# Designing a nanobody against TnpV

The target is the TnpV protein from Bacillaceae.

Target sequence: MVDYTMKEDGNLYPDIVNQNTSPLGTFGKQAMTYLQENNPLKFQEMKLQGNLMEKLQEIDNLAKEKVIMLMKELEEKNPISKTEDTLLKTKHKNQLKMQAEEIVMKEYVLPTIQ

Starting nanobody, numbered sequentially along the chain: QVQLQESGGGLVQPGGSLRLSCSASGSIVNFDIMGWYRQALGKQRELVANINLIDNTNYIDSVKGRFTISRDNAKNMVYLQMNSLKPEDTAVYFCNARDTFRYPRGGVQDYWGQGTQVTVSS

Here is the predicted structure of the unmutated complex.
Amino acid sequence: MVDYTMKEDGNLYPDIVNQNTSPLGTFGKQAMTYLQENNPLKFQEMKLQGNLMEKLQEIDNLAKEKVIMLMKELEEKNPISKTEDTLLKTKHKNQLKMQAEEIVMKEYVLPTIQ
Amino acid sequence: QVQLQESGGGLVQPGGSLRLSCSASGSIVNFDIMGWYRQALGKQRELVANINLIDNTNYIDSVKGRFTISRDNAKNMVYLQMNSLKPEDTAVYFCNARDTFRYPRGGVQDYWGQGTQVTVSS
């Protein structure tokens, strides 16, 4: 299985390096796109210093941890109904996860890379 | 929980240099902003410098060009290189680590070290 990396033009390109290089997740890819569009001088500086991917991966990992934390709060405030319908339970959880991811992107990831 | 420990303070002559270090320990701490504050006798604590996840830095005007903040996340360290020290830099320097997105949502969590004394004597 070949993973893909989003480049500065917003397109996905196949990675030729295996999974041990820890590919960038969605938050990291979105942070990269944001930096390219909104702070291109900083983006180029990080590329020249050789630490761009490391920093994006750190952001990606931190954002994922914030989603986990926020999911606990959202589930507490919006408890899943007592139902045996597995599809409804999954849909509810996925809707909350999408909310958490949007909140983390807007309120954590983007402000911390200004 | 989270503990920050400063080191590297001391007594130095004007024009001299010191390097402050701050180590962070604790089980589950992710800091998106780290920084140094200082408090001179009888004054309010003031920001000196901070650094974010992508190494963007901010400095107060009085230290620009003389002080450099850096971080090493692999070692859980933040550093303040202080050059061309002046008597007005005399203060207790505090390490700060900030989590800007905490549970429950809406708060900022600051962690502080105990401080290290820097004295620049004529």

All structures and binding changes here are computed predictions, not experimental observations.

## 1. Positions 54, 101 and 103

What happens if we change the nanobody's isoleucine 54 to leucine, phenylalanine 101 to isoleucine and tyrosine 103 to phenylalanine? In CDR2, Ile54 touches the target's Lys42, Met46 and Ile113. In CDR3, Phe101 nestles among target Lys66, Ile103, Val104, Glu107 and Tyr108, while Tyr103 meets Glu73.

The mutant ranks far lower, with no reliable docking. Losing the well-surrounded ring at 101 is a plausible cause.

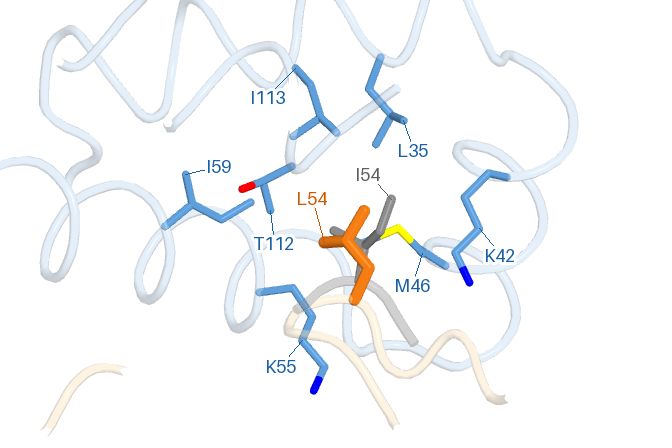
Isoleucine 54 to leucine near Lys42, Met46 and Ile113, with the old side chain gray, the new one orange and target residues blue. Dashes in these pictures mark polar contacts in a single prediction; only those that persist from model to model count as bonds in the text.

## 2. Positions 30, 31 and 104

How about asparagine 30 to arginine, phenylalanine 31 to glutamine and proline 104 to leucine? In CDR1, Asn30 rests on target Leu62 and Phe31 lacks a steady partner; Pro104 grazes target Glu73.

Predicted affinity rises, and this mutant becomes the baseline. Leu104 lies against target Met69 and Leu70, and the nanobody's Arg105 gains a salt bridge to Glu76. Added hydrophobic contact may help, though no replacement is tested alone.

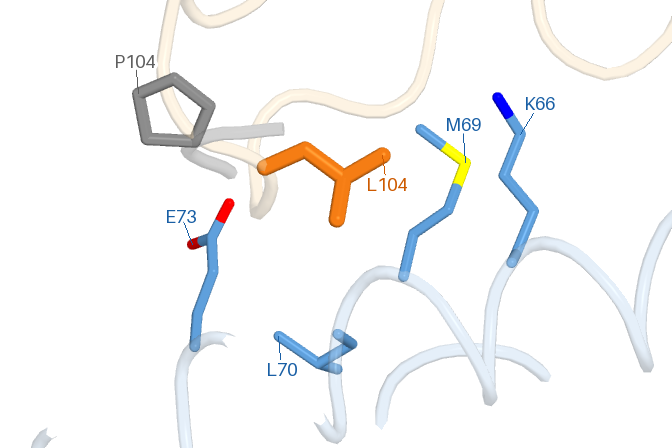
Proline 104 to leucine beside target Met69, Leu70 and Glu73.

## 3. Positions 30, 55 and 103

What follows from arginine 30 to asparagine, aspartate 55 to glycine and tyrosine 103 to glycine? Arg30 brushes target Lys66 and Met69, Asp55 pairs with Lys55, and Tyr103 now leans on Ile103 and Glu107.

This combination is predicted to diminish binding. Both glycines make only slight contact, and the nanobody's Ile54 leaves target Lys42. The missing salt bridge may contribute.

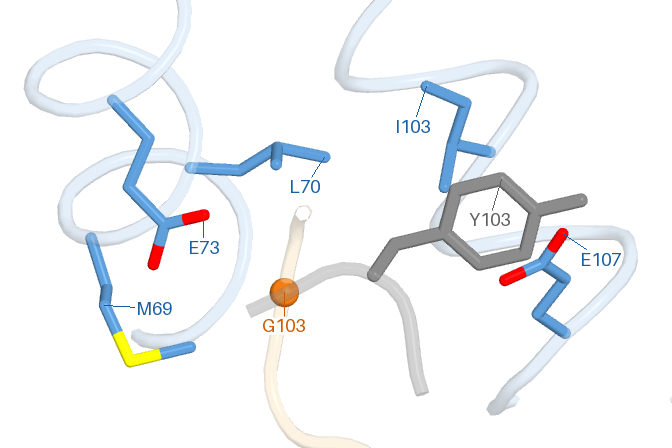
Tyrosine 103 to glycine, with target Leu70, Ile103 and Glu107.

## 4. Positions 29, 99 and 105

Now take valine 29 to isoleucine, aspartate 99 to glutamate and arginine 105 to proline: which way does the prediction move? Val29 contacts target Glu65, Lys66 and Met69, Asp99 pairs with Lys66, and Arg105 bonds to Glu73 and Glu76.

The mutant ranks lower. Glu99 preserves its salt bridge, but Ile29 retains only Met69, and Pro105, with neither charge nor backbone NH, forfeits both bonds. Either loss could matter.

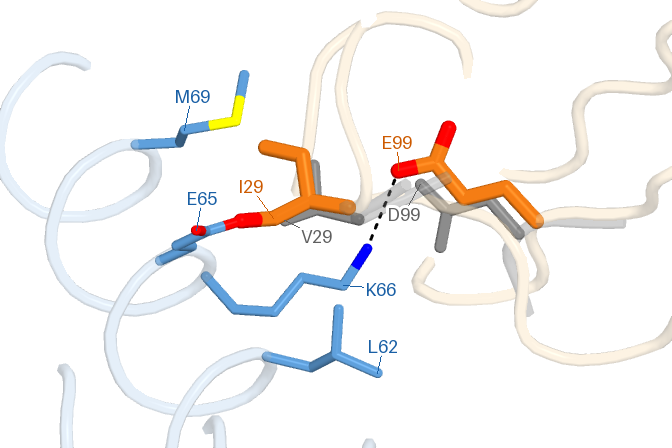
Valine 29 to isoleucine and aspartate 99 to glutamate, near target Glu65, Lys66 and Met69.

## 5. Positions 30, 103 and 104

What do arginine 30 to asparagine, tyrosine 103 to proline and leucine 104 to proline do together? Arg30 has only glancing contacts, Tyr103 touches target Ile103 and Glu107, and Leu104 covers Met69 and Leu70.

Predicted affinity is about unchanged, and the baseline stays. The nanobody's Pro103 and Arg102 take over target Met69, perhaps offsetting what is lost.

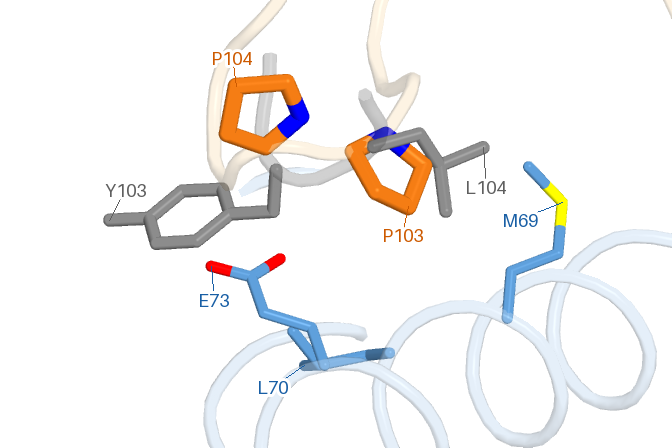
Tyrosine 103 and leucine 104 to prolines, by target Met69, Leu70 and Glu73.

## 6. Positions 53, 99 and 104

Where do leucine 53 to valine, aspartate 99 to proline and leucine 104 to isoleucine take us? The original residues engage target Leu62, Lys66 and the Met69–Leu70 pair, respectively.

Predicted affinity falls sharply. Val53 meets target Thr112 instead, Ile104 hardly touches anything, and Pro99 has no steady partner. Besides removing a charge, proline might distort the base of CDR3.

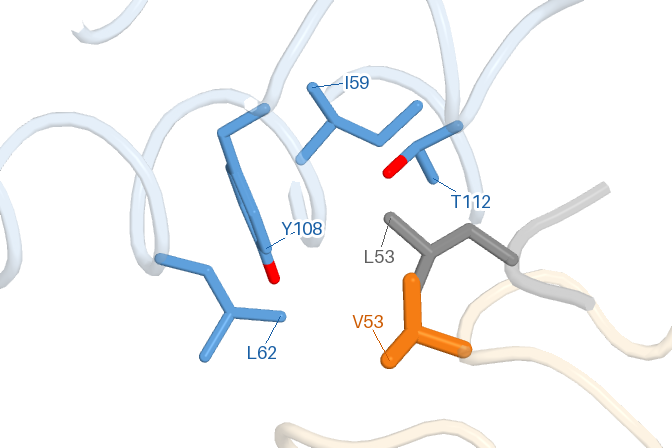
Leucine 53 to valine, near target Leu62 and Thr112.

## 7. Positions 29 and 55

What about valine 29 to tyrosine with aspartate 55 to serine? Val29 sits against target Glu65 and Met69, and Asp55 pairs with Lys55.

The pair is predicted to diminish binding. Tyr29 finds no lasting contact, perhaps being too bulky. Ser55 hydrogen-bonds to target Lys42 and Lys55 but offers no complementary charge.

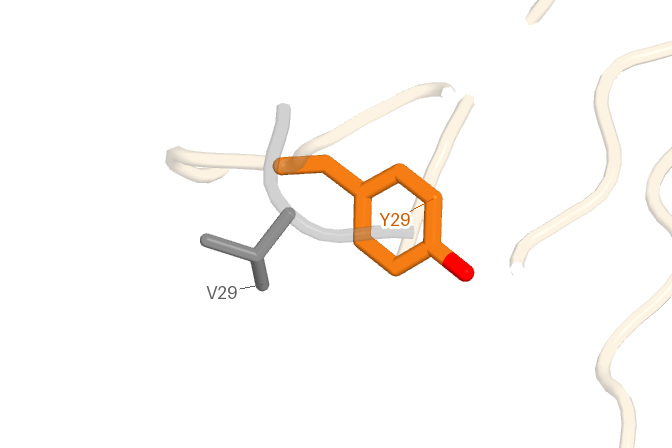
Valine 29 to tyrosine, with no target residue close enough to draw.

## 8. Positions 28, 55 and 102

How does the nanobody respond to isoleucine 28 to tyrosine, aspartate 55 to serine and arginine 102 to tyrosine? Ile28 touches target Leu62; Asp55 and Arg102 form salt bridges with Lys55 and Glu107.

It ranks far lower, and its placement becomes uncertain. Removing two charge pairs while enlarging residue 28 may be too much at once.

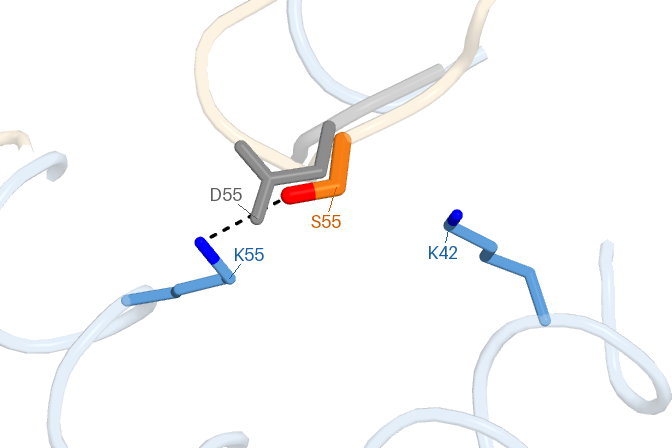
Aspartate 55 to serine beside target Lys42 and Lys55.

## 9. Positions 29, 30 and 103

Suppose we try valine 29 to glycine, arginine 30 to histidine and tyrosine 103 to tryptophan? Val29 and, faintly, Arg30 touch the target helix around Met69, while Tyr103 meets Ile103 and Glu107.

Predicted affinity falls. His30 reaches target Leu62 and Trp103 keeps the same partners, but Gly29 loses contact, making the missing valine a reasonable suspect.

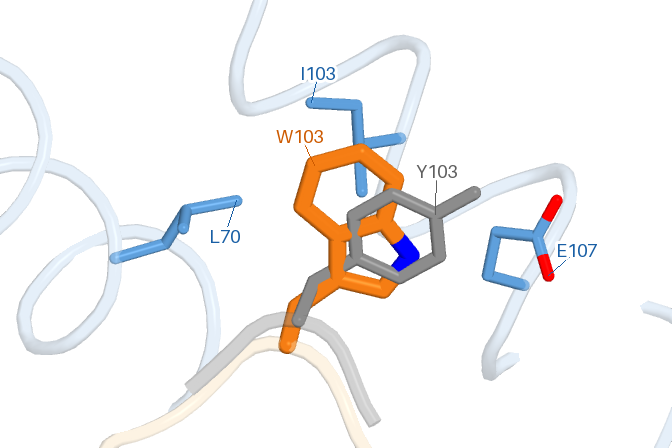
Tyrosine 103 to tryptophan, with target Leu70, Ile103 and Glu107.

## 10. Positions 29, 53 and 101

Do valine 29 to isoleucine, leucine 53 to isoleucine and phenylalanine 101 to tyrosine make a difference? Val29 touches target Glu65 and Met69, Leu53 touches Leu62, and Phe101 occupies its pocket between Lys66 and Tyr108.

The mutant ranks lower. Ile53 finds new partners, but Ile29 disengages and Tyr101 holds only target Lys66 and Tyr108. Its hydroxyl may be unwelcome beside the target's nonpolar Ile103 and Val104.

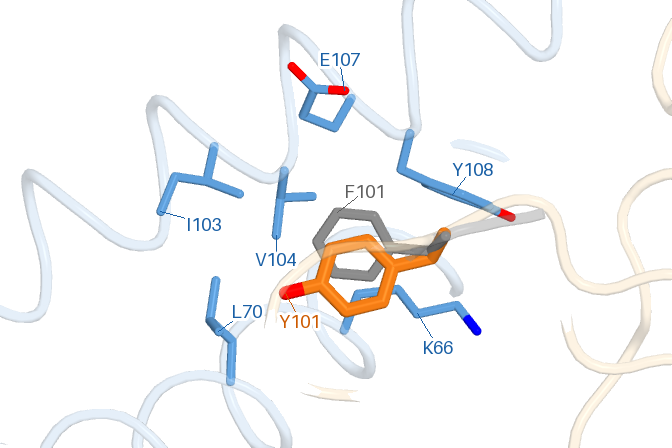
Phenylalanine 101 to tyrosine among target Lys66, Ile103, Val104 and Tyr108.

## 11. Positions 54, 101 and 104

What should we expect from isoleucine 54 to aspartate, phenylalanine 101 to leucine and leucine 104 to glutamine? Ile54 touches target Met46 and Ile113, Phe101 fills its pocket, and Leu104 covers Met69 and Leu70.

Predicted affinity falls steeply, and no dependable complex emerges. Two nonpolar contacts turn polar and a third shrinks, probably sacrificing hydrophobic burial.

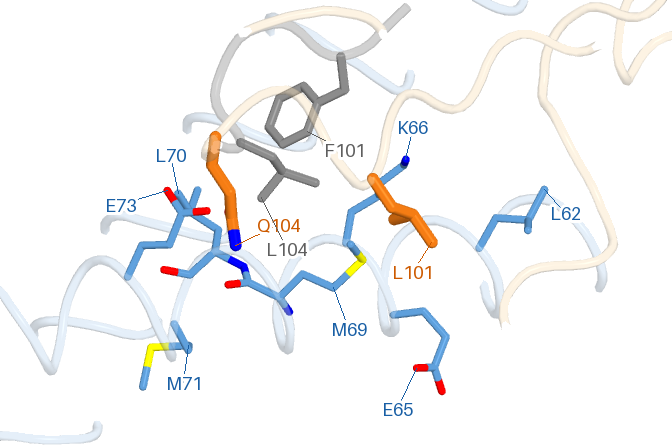
Phenylalanine 101 to leucine and leucine 104 to glutamine, near target Lys66, Met69 and Leu70.

## 12. Positions 32 and 56

And aspartate 32 to serine with asparagine 56 to threonine? Asp32 lies against target Tyr108 and Thr112, while Asn56 hydrogen-bonds to Lys42 and Gln114.

These replacements are predicted to boost binding, giving a new baseline. Neither new residue makes much contact, and the nanobody's Asp99 loses its salt bridge. However, its Gln31 now touches target Leu62 and hydrogen-bonds to Lys66 and Tyr108. A smaller, neutral neighbor may let it settle there.

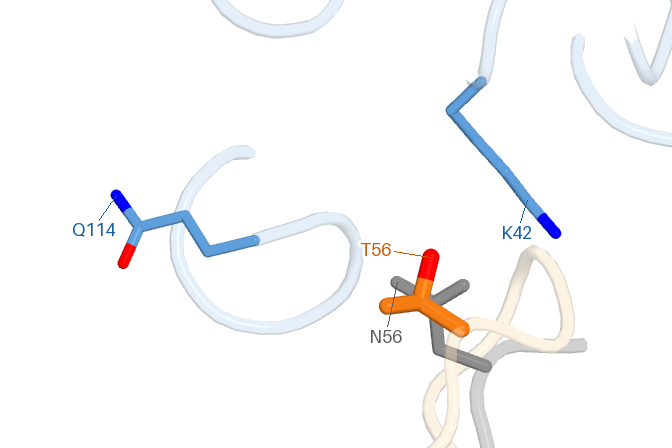
Asparagine 56 to threonine near target Lys42 and Gln114.

## 13. Positions 53, 55 and 102

What comes of leucine 53 to aspartate, aspartate 55 to glutamate and arginine 102 to threonine? Leu53 now contacts target Thr112, Asp55 pairs with Lys55, and Arg102 skims Glu107.

The mutant ranks far lower. Glu55 scarcely reaches target Lys55, and the nanobody's Gln31 loses its new contacts. Asp53 hydrogen-bonds to target Tyr108 but brings charge against Leu62, which is probably costly.

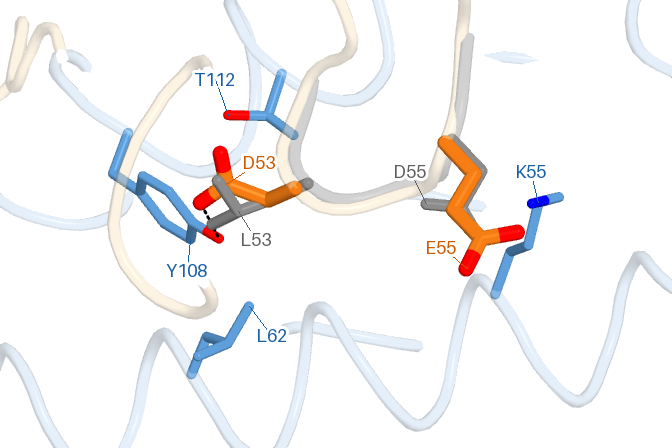
Leucine 53 to aspartate and aspartate 55 to glutamate, with target Lys55, Leu62 and Tyr108.

## 14. Positions 55, 56 and 100

How would aspartate 55 to glycine, threonine 56 to aspartate and threonine 100 to serine fare? Asp55 pairs with target Lys55, Thr56 grazes Lys42, and Thr100 touches Pro111 while hydrogen-bonding to Glu107's backbone.

Predicted affinity falls. Asp56 bonds to target Asn39 rather than taking over the salt bridge. Ser100 makes only light contacts, suggesting that threonine's methyl group helps seat it.

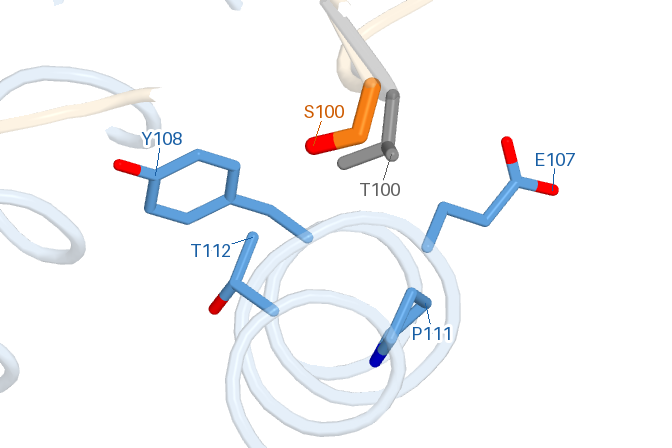
Threonine 100 to serine, near target Glu107, Pro111 and Thr112.

## 15. Positions 53, 103 and 108

What is the effect of leucine 53 to proline, tyrosine 103 to glycine and valine 108 to proline? Leu53 contacts target Thr112, Tyr103 touches Leu70 and Ile103, and CDR3's Val108 has no steady partner.

The mutant ranks higher and becomes the baseline. Pro53 stays on target Thr112, Gly103 barely makes contact, and Pro108 has no steady contact. The nanobody's Arg30 gains target Leu62 and a salt bridge to Glu65. The prolines may steady the loops. Gly103 also appeared in the lower-ranked third mutant, so its surroundings seem to matter.

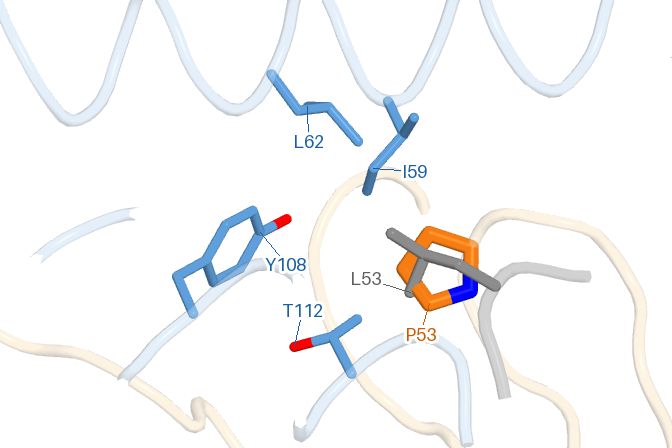
Leucine 53 to proline, with target Leu62, Tyr108 and Thr112.

## 16. Positions 53 and 100

What about proline 53 to threonine and threonine 100 to isoleucine? Both currently engage target Thr112, Pro53 by packing and Thr100 through a hydrogen bond.

This pair is predicted to diminish binding greatly, and no credible docking remains. Threonine may loosen CDR2, while isoleucine lacks a hydroxyl for hydrogen bonding.

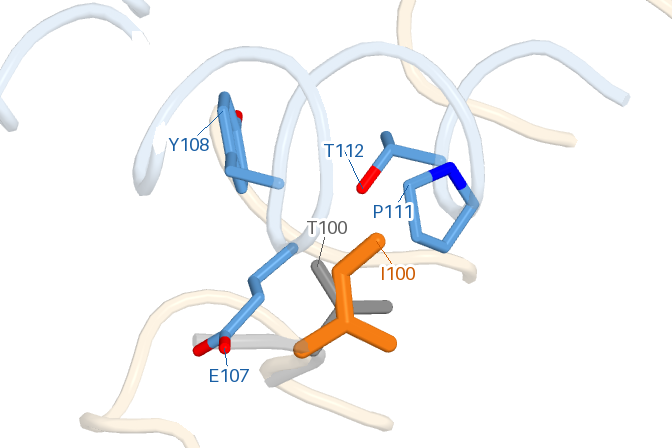
Threonine 100 to isoleucine, near target Pro111 and Thr112.

## What the target wants

The best design is mutant 15, which also carries the replacements from mutants 2 and 12. It ranks far above the start and has a confidently predicted interface.

Final sequence: QVQLQESGGGLVQPGGSLRLSCSASGSIVRQSIMGWYRQALGKQRELVANINPIDTTNYIDSVKGRFTISRDNAKNMVYLQMNSLKPEDTAVYFCNARDTFRGLRGGPQDYWGQGTQVTVSS

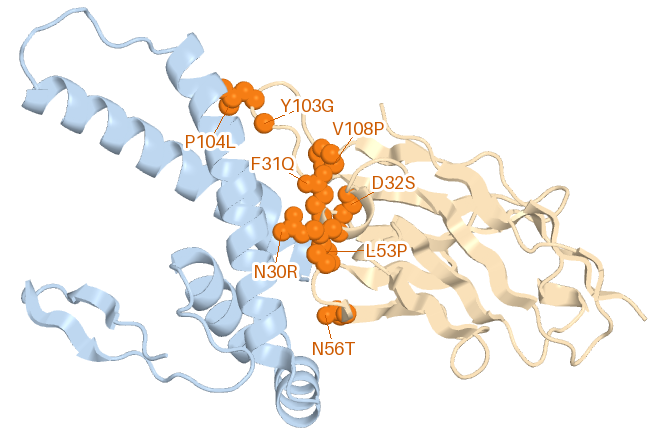
The final complex, with the target pale blue, the nanobody pale orange and side chains that differ from the start as orange spheres.

The predictions favor nonpolar contacts on the target's helices: Phe101 in the pocket around Leu70, Ile103, Val104 and Tyr108, Ile54 against Leu35 and Ile113, and, less strictly, Leu104 on Leu70.

Around these, they favor complementary charges: Asp55 for target Lys55, Asp99 for Lys66, and Arg30 for Glu58 and Glu65. The nanobody's Gln31 hydrogen-bonds to target Lys66 and Tyr108, while its Asn52, Pro53 and Thr100 converge on Thr112. Small, neutral residues suit nanobody positions 32 and 56, and 103 needs no aromatic ring.

The predictions disfavor replacing the nanobody's Val29, Ile54, Asp55, Asp99, Thr100 or Phe101, even conservatively, or putting a polar residue at 53. Because replacements always came in groups, each single-position preference remains an inference.